Nanobody edits against a Cupriavidus surface antigen protein

An arginine near the C-terminus distinguishes this site on the target, a surface antigen domain-containing protein from Cupriavidus. Set on a strand beside nonpolar helical residues, it offers the starting nanobody a salt bridge, hydrogen bonds and packing surface.

Target sequence: MRQIRSRHARVALLVLVMATAPAHAYFDYFLNGTVIGTLRKDEVPQYIHLYKDALANVPDGGTVPVQFPAVDRRPAITGTLTLERSRMEQGHKCRRVRSDLAQAGRKERWAGWFCQTPDGDWKRQTAKR

Starting nanobody: QVQLVESGGGSVQAGGSLRLSCAASGYTLLIFVMGWFRQAPGKEREGVAALNIDSGSTYYADSVKGRFTVSLDNAKNTVYLQMNSLKPEDTALYYCAASRNPRADWRRPEEFHYWGQGTQVTVSA

This is the structural model for those sequences.
């Protein structure tokens, strides 16, 4: 199994360039980073279970706290999941969830629709074509 | 855990076609971008094509635009890469990758959290 070992070197190089780079290029690069992308491998199942429990049990307008403590060099993640609205689509319950996450002064919002599968699980709705 | 399994690689003559598949399994609920990278011997891994699951937007390297098509079967959690008009320059190990980052830059491997083991594509003159 082959692993990619170049990411730390590229990040370190870009950081050094940012000390001398134009402000616009520096700003654009950091906007591509996300809080959700820093979840540890073992935290991903926990967050997915939190999402699915909220989708199943929290009424529209309700919120659920998100908390992952700081670990190693990864700052703590805090925030909420908000169940914004529900609709029925061809016999399937679908719900819109908004996440509002914070990490070390960075804030991040994402929202999407999730529809219940016939077996009672949840799947993210993709854009229609 | 998320597992990505590629299939569909092989050998083909220039001008031929191949279709790669990448099946995703495990904790896939928060995968937002899926894409294809390739690596030829002695070269860095490069982005080939990608799909944003929320928007349905697709992205292609200039070298493959018009020849390759990426698509998603959401019911099967499977991404495809249809490769037409193949050239010897397309010879590489092709990797499927996935990102939990909704804004992952499809050209940058370091923004992808999960990787397949790769499938070889060889295009002979």
């Amino acid at each position: 199994m082959r692993q990619i070992r170049s990411r730390h070197a590229r990040v370190a190089l870009l950081v050094l360039v940012m000390a001398t780079a134009p402000a616009h290029a520096y700003f654009d690069y950091f906007l591509n980073g996300t809080v959700i992308g820093t979840l540890r491998k073992d935290e991903v199942p926990q967050y997915i279970h939190l999402y699915k429990d909220a989708l199943a049990n929290v009424p529209d307008g309700g919120t659920v706290p998100v908390q992952f403590p700081a670990v190693d060099r990864r700052p703590a993640i805090t925030g909420t999941l908000t169940l914004e609205r529900s609709r029925m689509e061809q016999g399937h319950k679908c719900r819109r969830v908004r996440s509002d996450l914070a990490q070390a002064g960075r804030k991040e919002r994402w929202a999407g629709w999730f529809c219940q599968t016939p077996d009672g699980d949840w799947k993210r709705q993709t854009a229609k074509r | 855990q998320v597992q990505l399994v590629e299939s569909g690689g092989g050998s083909v003559q220039a001008g031929g076609s191949l279709r790669l598949s990448c099946a995703a399994s495990g904790y896939t609920l928060l995968i937002f971008v899926m894409g294809w990278f390739r690596q030829a011997p002695g070269k860095e891994r490069e982005g080939v094509a990608a799909l944003n699951i929320d928007s349905g937007s697709t992205y292609y390297a200039d070298s493959v635009k018009g020849r390759f098509t990426v698509s998603l079967d959401n019911a099967k959690n499977t991404v495809y890469l249809q490769m037409n008009s193949l050239k010897p320059e397309d010879t590489a190990l092709y990797y499927c990758a996935a990102s939990r980052n909704p804004r992952a830059d499809w050209r940058r491997p370091e923004e992808f959290h999960y990787w397949g083991q790769g499938t070889q594509v060889t295009v002979s003159a």

All structures and outcomes are computed from modelled interfaces, not measured. Numbering is sequential along each chain rather than by an antibody scheme, making the arginine target R124. Residues belong to the binder unless marked as the target's. Each design is made from and compared with the best so far, called the working design.

Design 1. E110→D shortens a CDR3 residue with no stable target contact. Against the working design, predicted binding is a tie. The aspartate also stays unengaged, probably explaining why.

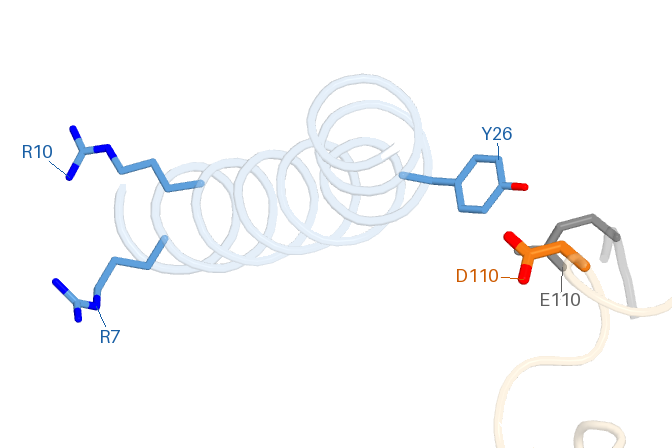
E110→D, with the old side chain gray, the new one orange, and target R7, R10 and Y26 blue. Only one of the repeated predictions is pictured each time, with dashes for its possible hydrogen bonds; only those that persist from model to model count as bonds in the text.

Design 2. The edits are L30→A, R100→S and E111→R. In CDR1, L30 nestles among target I36, Y47, I48 and Y51; in CDR3, R100 engages target L39 and V44, and E111 grazes target N32. The predicted outcome is a steep decline. No reliable pose emerges, plausibly because the smaller side chains surrender packing.

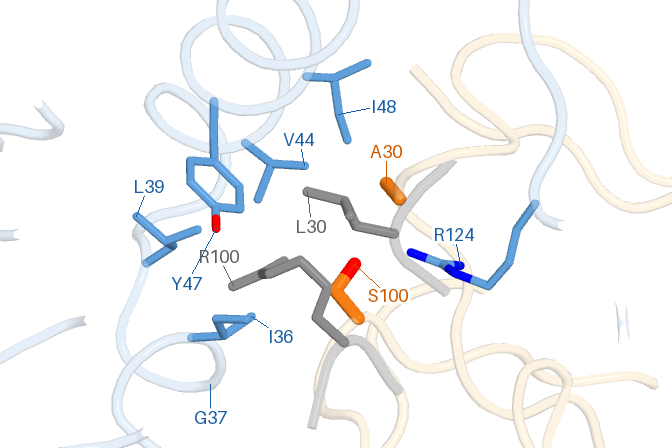
L30→A and R100→S with target I36, L39, V44 and I48.

Design 3. Y27→F, G56→R and D105→N span the CDRs. Y27 rests on target P45 and I48, the G56 backbone hydrogen-bonds to target R129, and D105 is unengaged. Predicted affinity declines. F27 retains only target I48, R56 bonds to target T126 instead, and L29, L30 and D54 lose contacts, suggesting a generally looser fit.

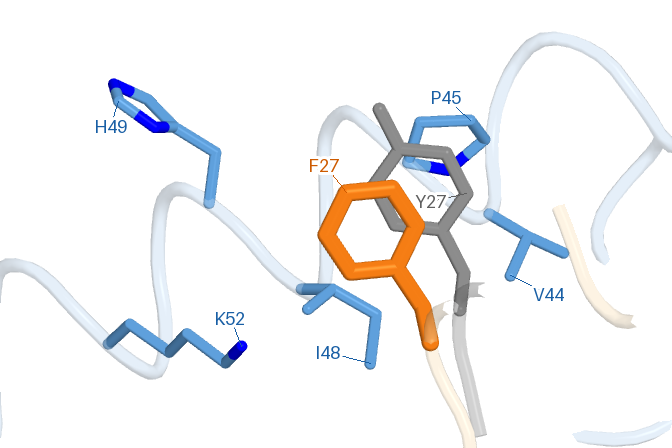
Y27→F with target P45 and I48.

Design 4. E111→R alone reverses a charge that grazes target N32. The edit seems to do nothing to predicted binding. R111 only brushes target L31 and N32, so design 2's decline probably stems from its other edits.

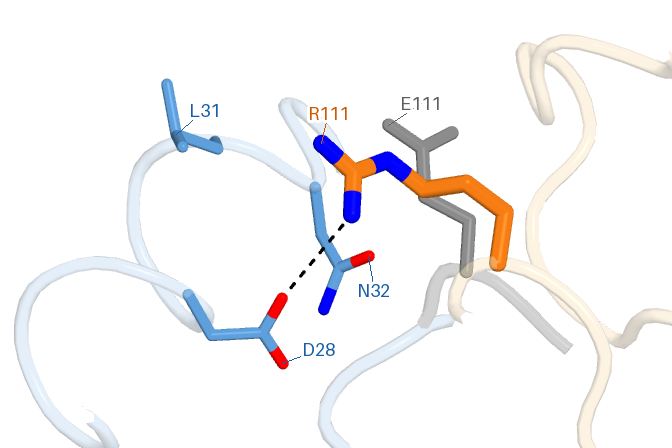
E111→R with target D28, L31 and N32.

Design 5. G56→S alters the CDR2 glycine bonded to target R129. The prediction: no change in binding. S56 bonds to the backbone of target A127, apparently an even trade, while CDR3 contacts shuffle.

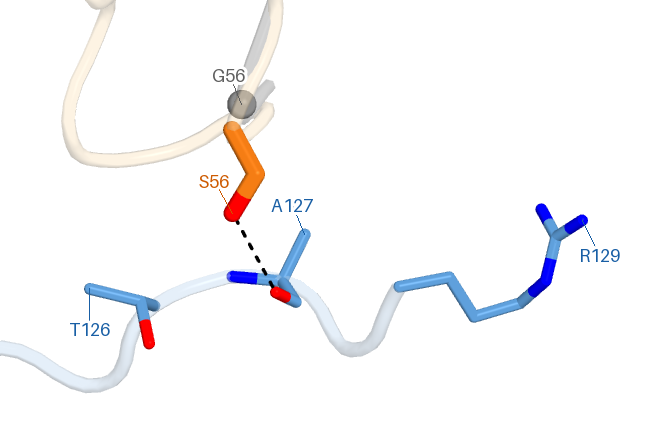
G56→S with target T126, A127 and R129.

Design 6. Y27→I, I31→D and P102→W come together. Y27 meets target P45 and I48, the I31 backbone bonds to target R124, and P102 lies against target T34 and I36. This binder is predicted to underperform the working design badly. Its placement is uncertain; a bulky tryptophan or a charge near nonpolar surface could be responsible.

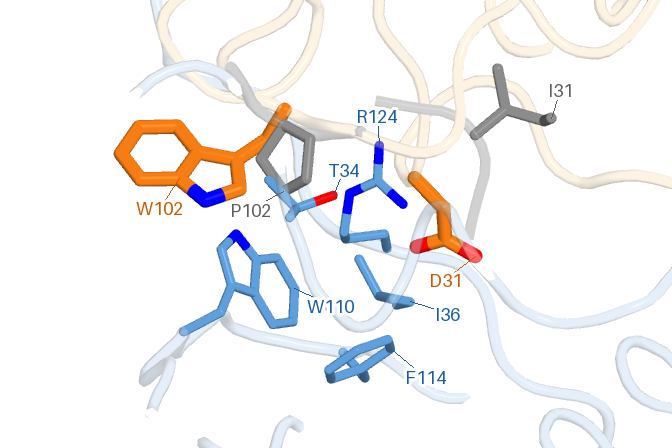
P102→W and I31→D overlaid on the earlier pose, with target T34, I36 and R124.

Design 7. The edits are L29→I, F32→P and R100→G. L29 contacts target I48, K52, F114, K123 and R124; F32, target I36, W110 and R124; R100, target L39 and V44. The computed comparison is a tie. The pose shifts: I29 reaches target W122, P32 keeps only target R124, and G100 skims target T34. New contacts, Y27 with target V44 and I53 with target T126, may offset the losses.

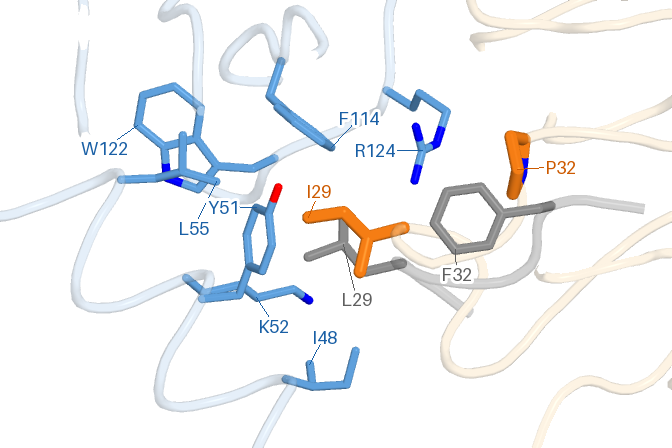
L29→I and F32→P with target I48, F114, W122 and R124.

Design 8. L30→V shortens the leucine held among target I36, Y47, I48 and Y51. The outcome is a large decline in predicted binding. No dependable pose remains, suggesting that valine cannot reach far enough into this hydrophobic pocket.

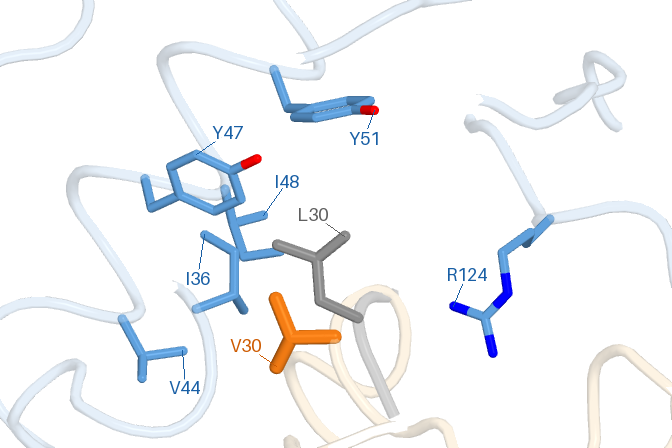
L30→V with target I36, Y47, I48 and Y51.

Design 9. L30→F, A104→P and E111→R alter the pocket leucine, an unengaged CDR3 alanine and the glutamate near target N32. Predicted affinity improves greatly, and this becomes the working design. F30 keeps leucine's partners and adds target W110 and F114, although D54 loses target W110. P104 stays free, R111 rests on target L31 and N32, and H113 and Y114 gain target K41. Fuller aromatic packing is the likeliest cause, though L30→F is not isolated.

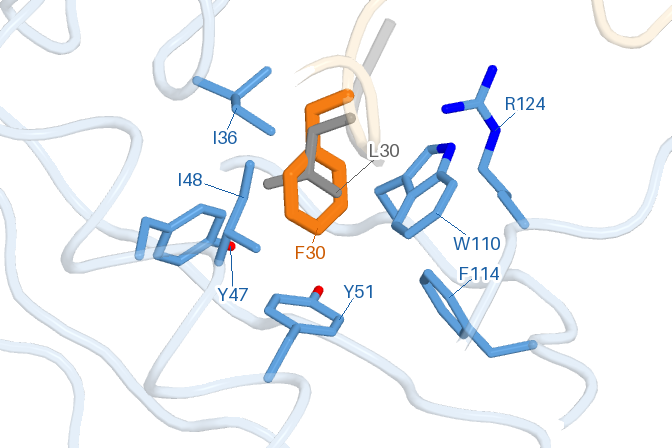
L30→F with target Y47, Y51, W110 and F114.

Design 10. F30→W enlarges the pocket ring, and I31→T alters its neighbor, whose backbone bonds to target R124. The pair seems to hurt predicted binding severely. The complex cannot be modelled reliably; tryptophan may overfill the pocket, though threonine could contribute.

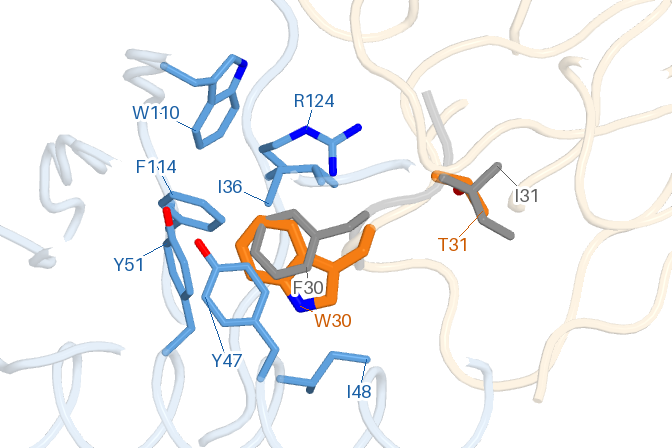
F30→W and I31→T with target Y51, W110, F114 and R124.

Design 11. T28→I and R111→I replace a CDR1 threonine grazing target R124 and the arginine on target L31 and N32. The prediction: a better binder, and both edits carry forward. I28 brushes target I48, I111 disengages, Q1 gains target P45, and framework N77 bonds to target K123. The benefit may be indirect, since the edited residues' contacts do not explain it.

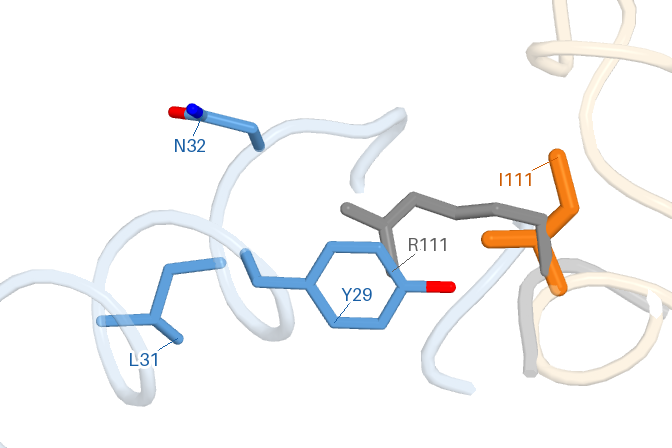
R111→I with target Y29, L31 and N32.

Design 12. P104→A and I111→E restore starting residues at unengaged positions. This binder matches the working design in predicted binding and is not adopted. Neither residue gains a partner, pointing to F30 and I28 as the likelier sources of the earlier gains.

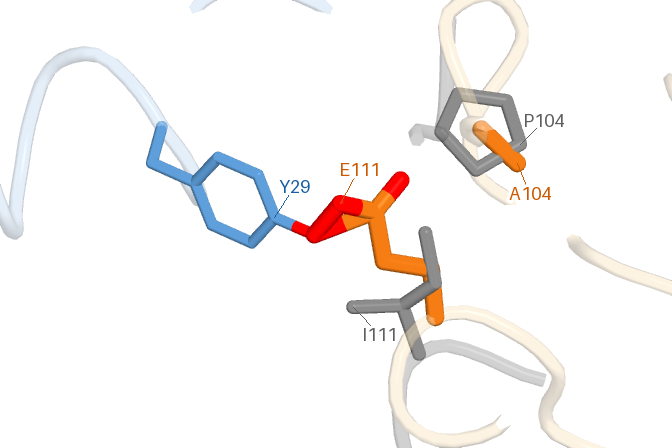
I111→E and P104→A with target Y29.

Design 13. F30→V removes the ring spanning the pocket from target I48 to target W110 and F114. The predicted advantage goes heavily to the working design. V30 reaches only target V44 and I48, apparently leaving the aromatic lining uncovered, consistent with design 8.

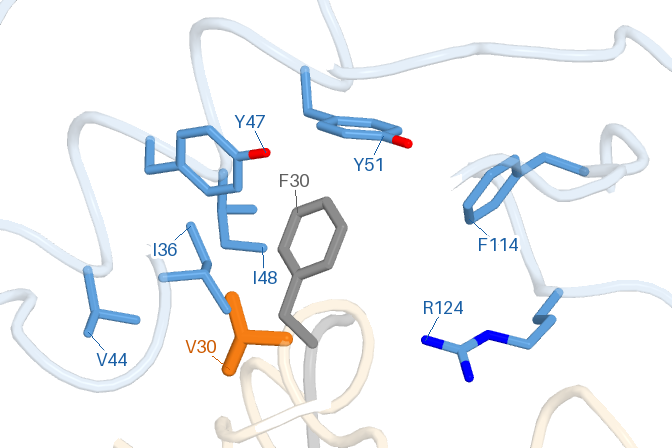
F30→V with target V44, I48, Y51 and F114.

Design 14. R100→Y replaces the CDR3 arginine that touches target V44 and bonds to the backbone of target L39. The predicted outcome is an improvement, and the edit is kept. Y100 lies against target G37, L39 and V44 and bonds to the backbones of target L39 and K41, while N101 gains bonds to target N32 and T34. Tyrosine probably suits this stretch by combining a flat packing face with a hydrogen-bonding tip.

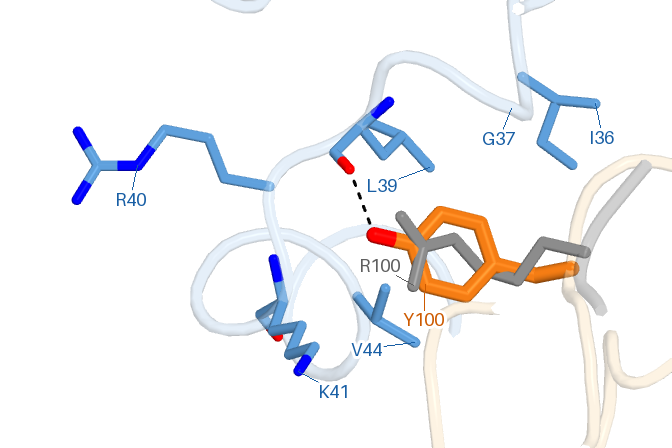
R100→Y with target G37, L39, K41 and V44.

Design 15. Y27→N and Y114→L remove rings resting on target P45 and I48 and on target K41, respectively. Computed affinity falls sharply. N27 trades target P45 for a bond to target K52, L114 disengages, and F30 and Y100 lose contacts. Either ring may help seat these central residues.

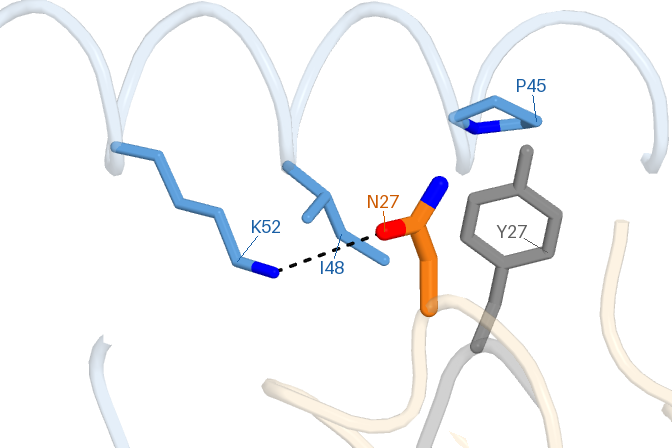
Y27→N with target P45, I48 and K52.

Design 16. R108→N and Y114→F alter CDR3 residues that graze target L31 and lean on target K41, respectively. The edits seem to hurt greatly in the prediction. Neither new residue holds the target, and Y100 loses target G37 and L39. The Y114 hydroxyl may help position the loop, but R108 could also matter.

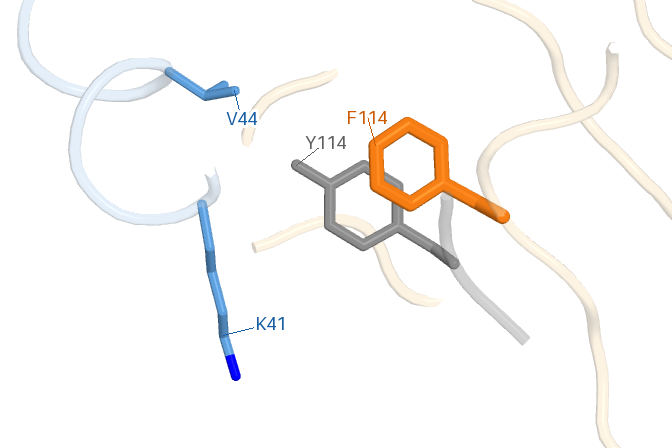
Y114→F with target K41 and V44.

Design 17. The edits are D54→Y, N101→L and Y114→H. In CDR2, D54 forms the salt bridge to target R124; N101 bonds to target N32 and T34, and Y114 touches target K41. The prediction: a far worse binder. No trustworthy pose results, plausibly reflecting lost polar pairings, though the edits cannot be separated.

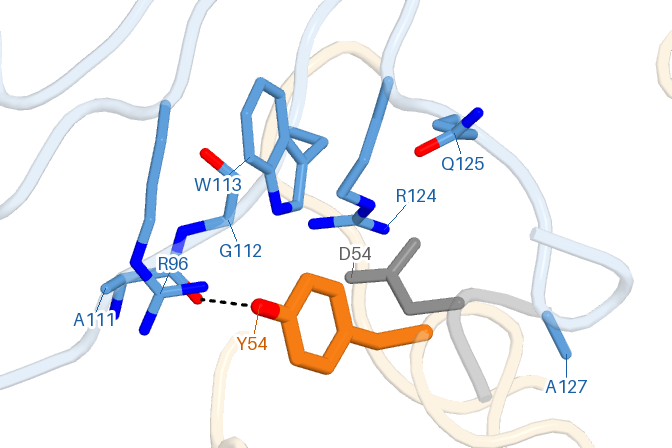
D54→Y with target R96, R124 and A127.

Design 18. Y27→F and L29→M alter CDR1, where Y27 covers target P45 and I48 and L29 meets target I48, F114, K123 and R124. This binder is expected to fall far short of the working design. F27 keeps its partners, M29 exchanges packing against target K123 and R124 for target K52, and Y100 loses its bond to target K41. Flexible methionine or the missing hydroxyl may loosen the fit, but these modest shifts hardly explain so large a drop.

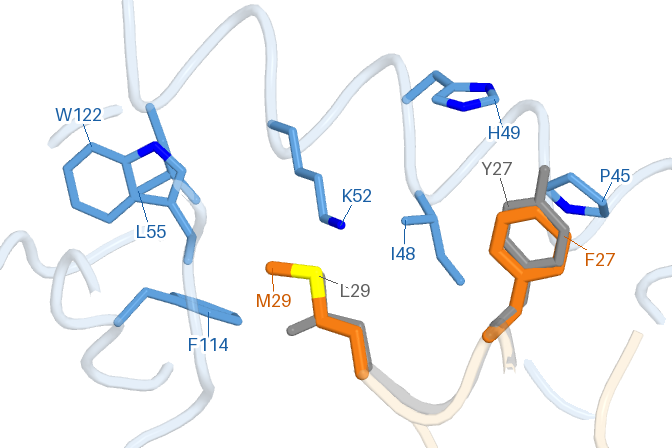
L29→M and Y27→F with target P45, I48, K52 and F114.

The best overall is design 14, which carries T28→I, L30→F, R100→Y, A104→P and E111→I and is predicted to bind far better than the start.

Final sequence: QVQLVESGGGSVQAGGSLRLSCAASGYILFIFVMGWFRQAPGKEREGVAALNIDSGSTYYADSVKGRFTVSLDNAKNTVYLQMNSLKPEDTALYYCAASYNPRPDWRRPEIFHYWGQGTQVTVSA

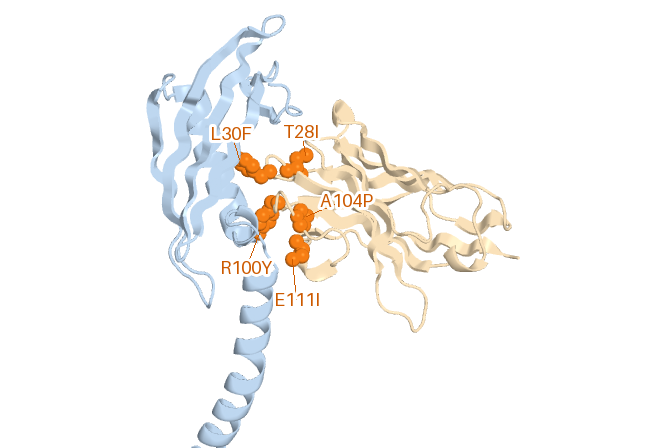
The final complex, with the target pale blue, the binder pale orange and side chains that differ from the start as orange spheres.

The predictions favor phenylalanine at binder position 30, filling the pocket of target I36, Y47, I48, Y51, W110 and F114. Leucine serves, valine fares poorly, and designs containing alanine or tryptophan there also fall sharply. At position 100 they favor tyrosine, which packs while bonding to target backbone. Isoleucine at 28 probably helps, whereas positions 104, 110 and 111 tolerate the substitutions tried.

Evidence from combined edits supports keeping tyrosines at 27 and 114, a branched hydrophobic residue at 29, D54 opposite target R124, and N101 and P102 against target T34. Above all, the predictions argue against underfilling the pocket or stripping the tyrosines that flank it.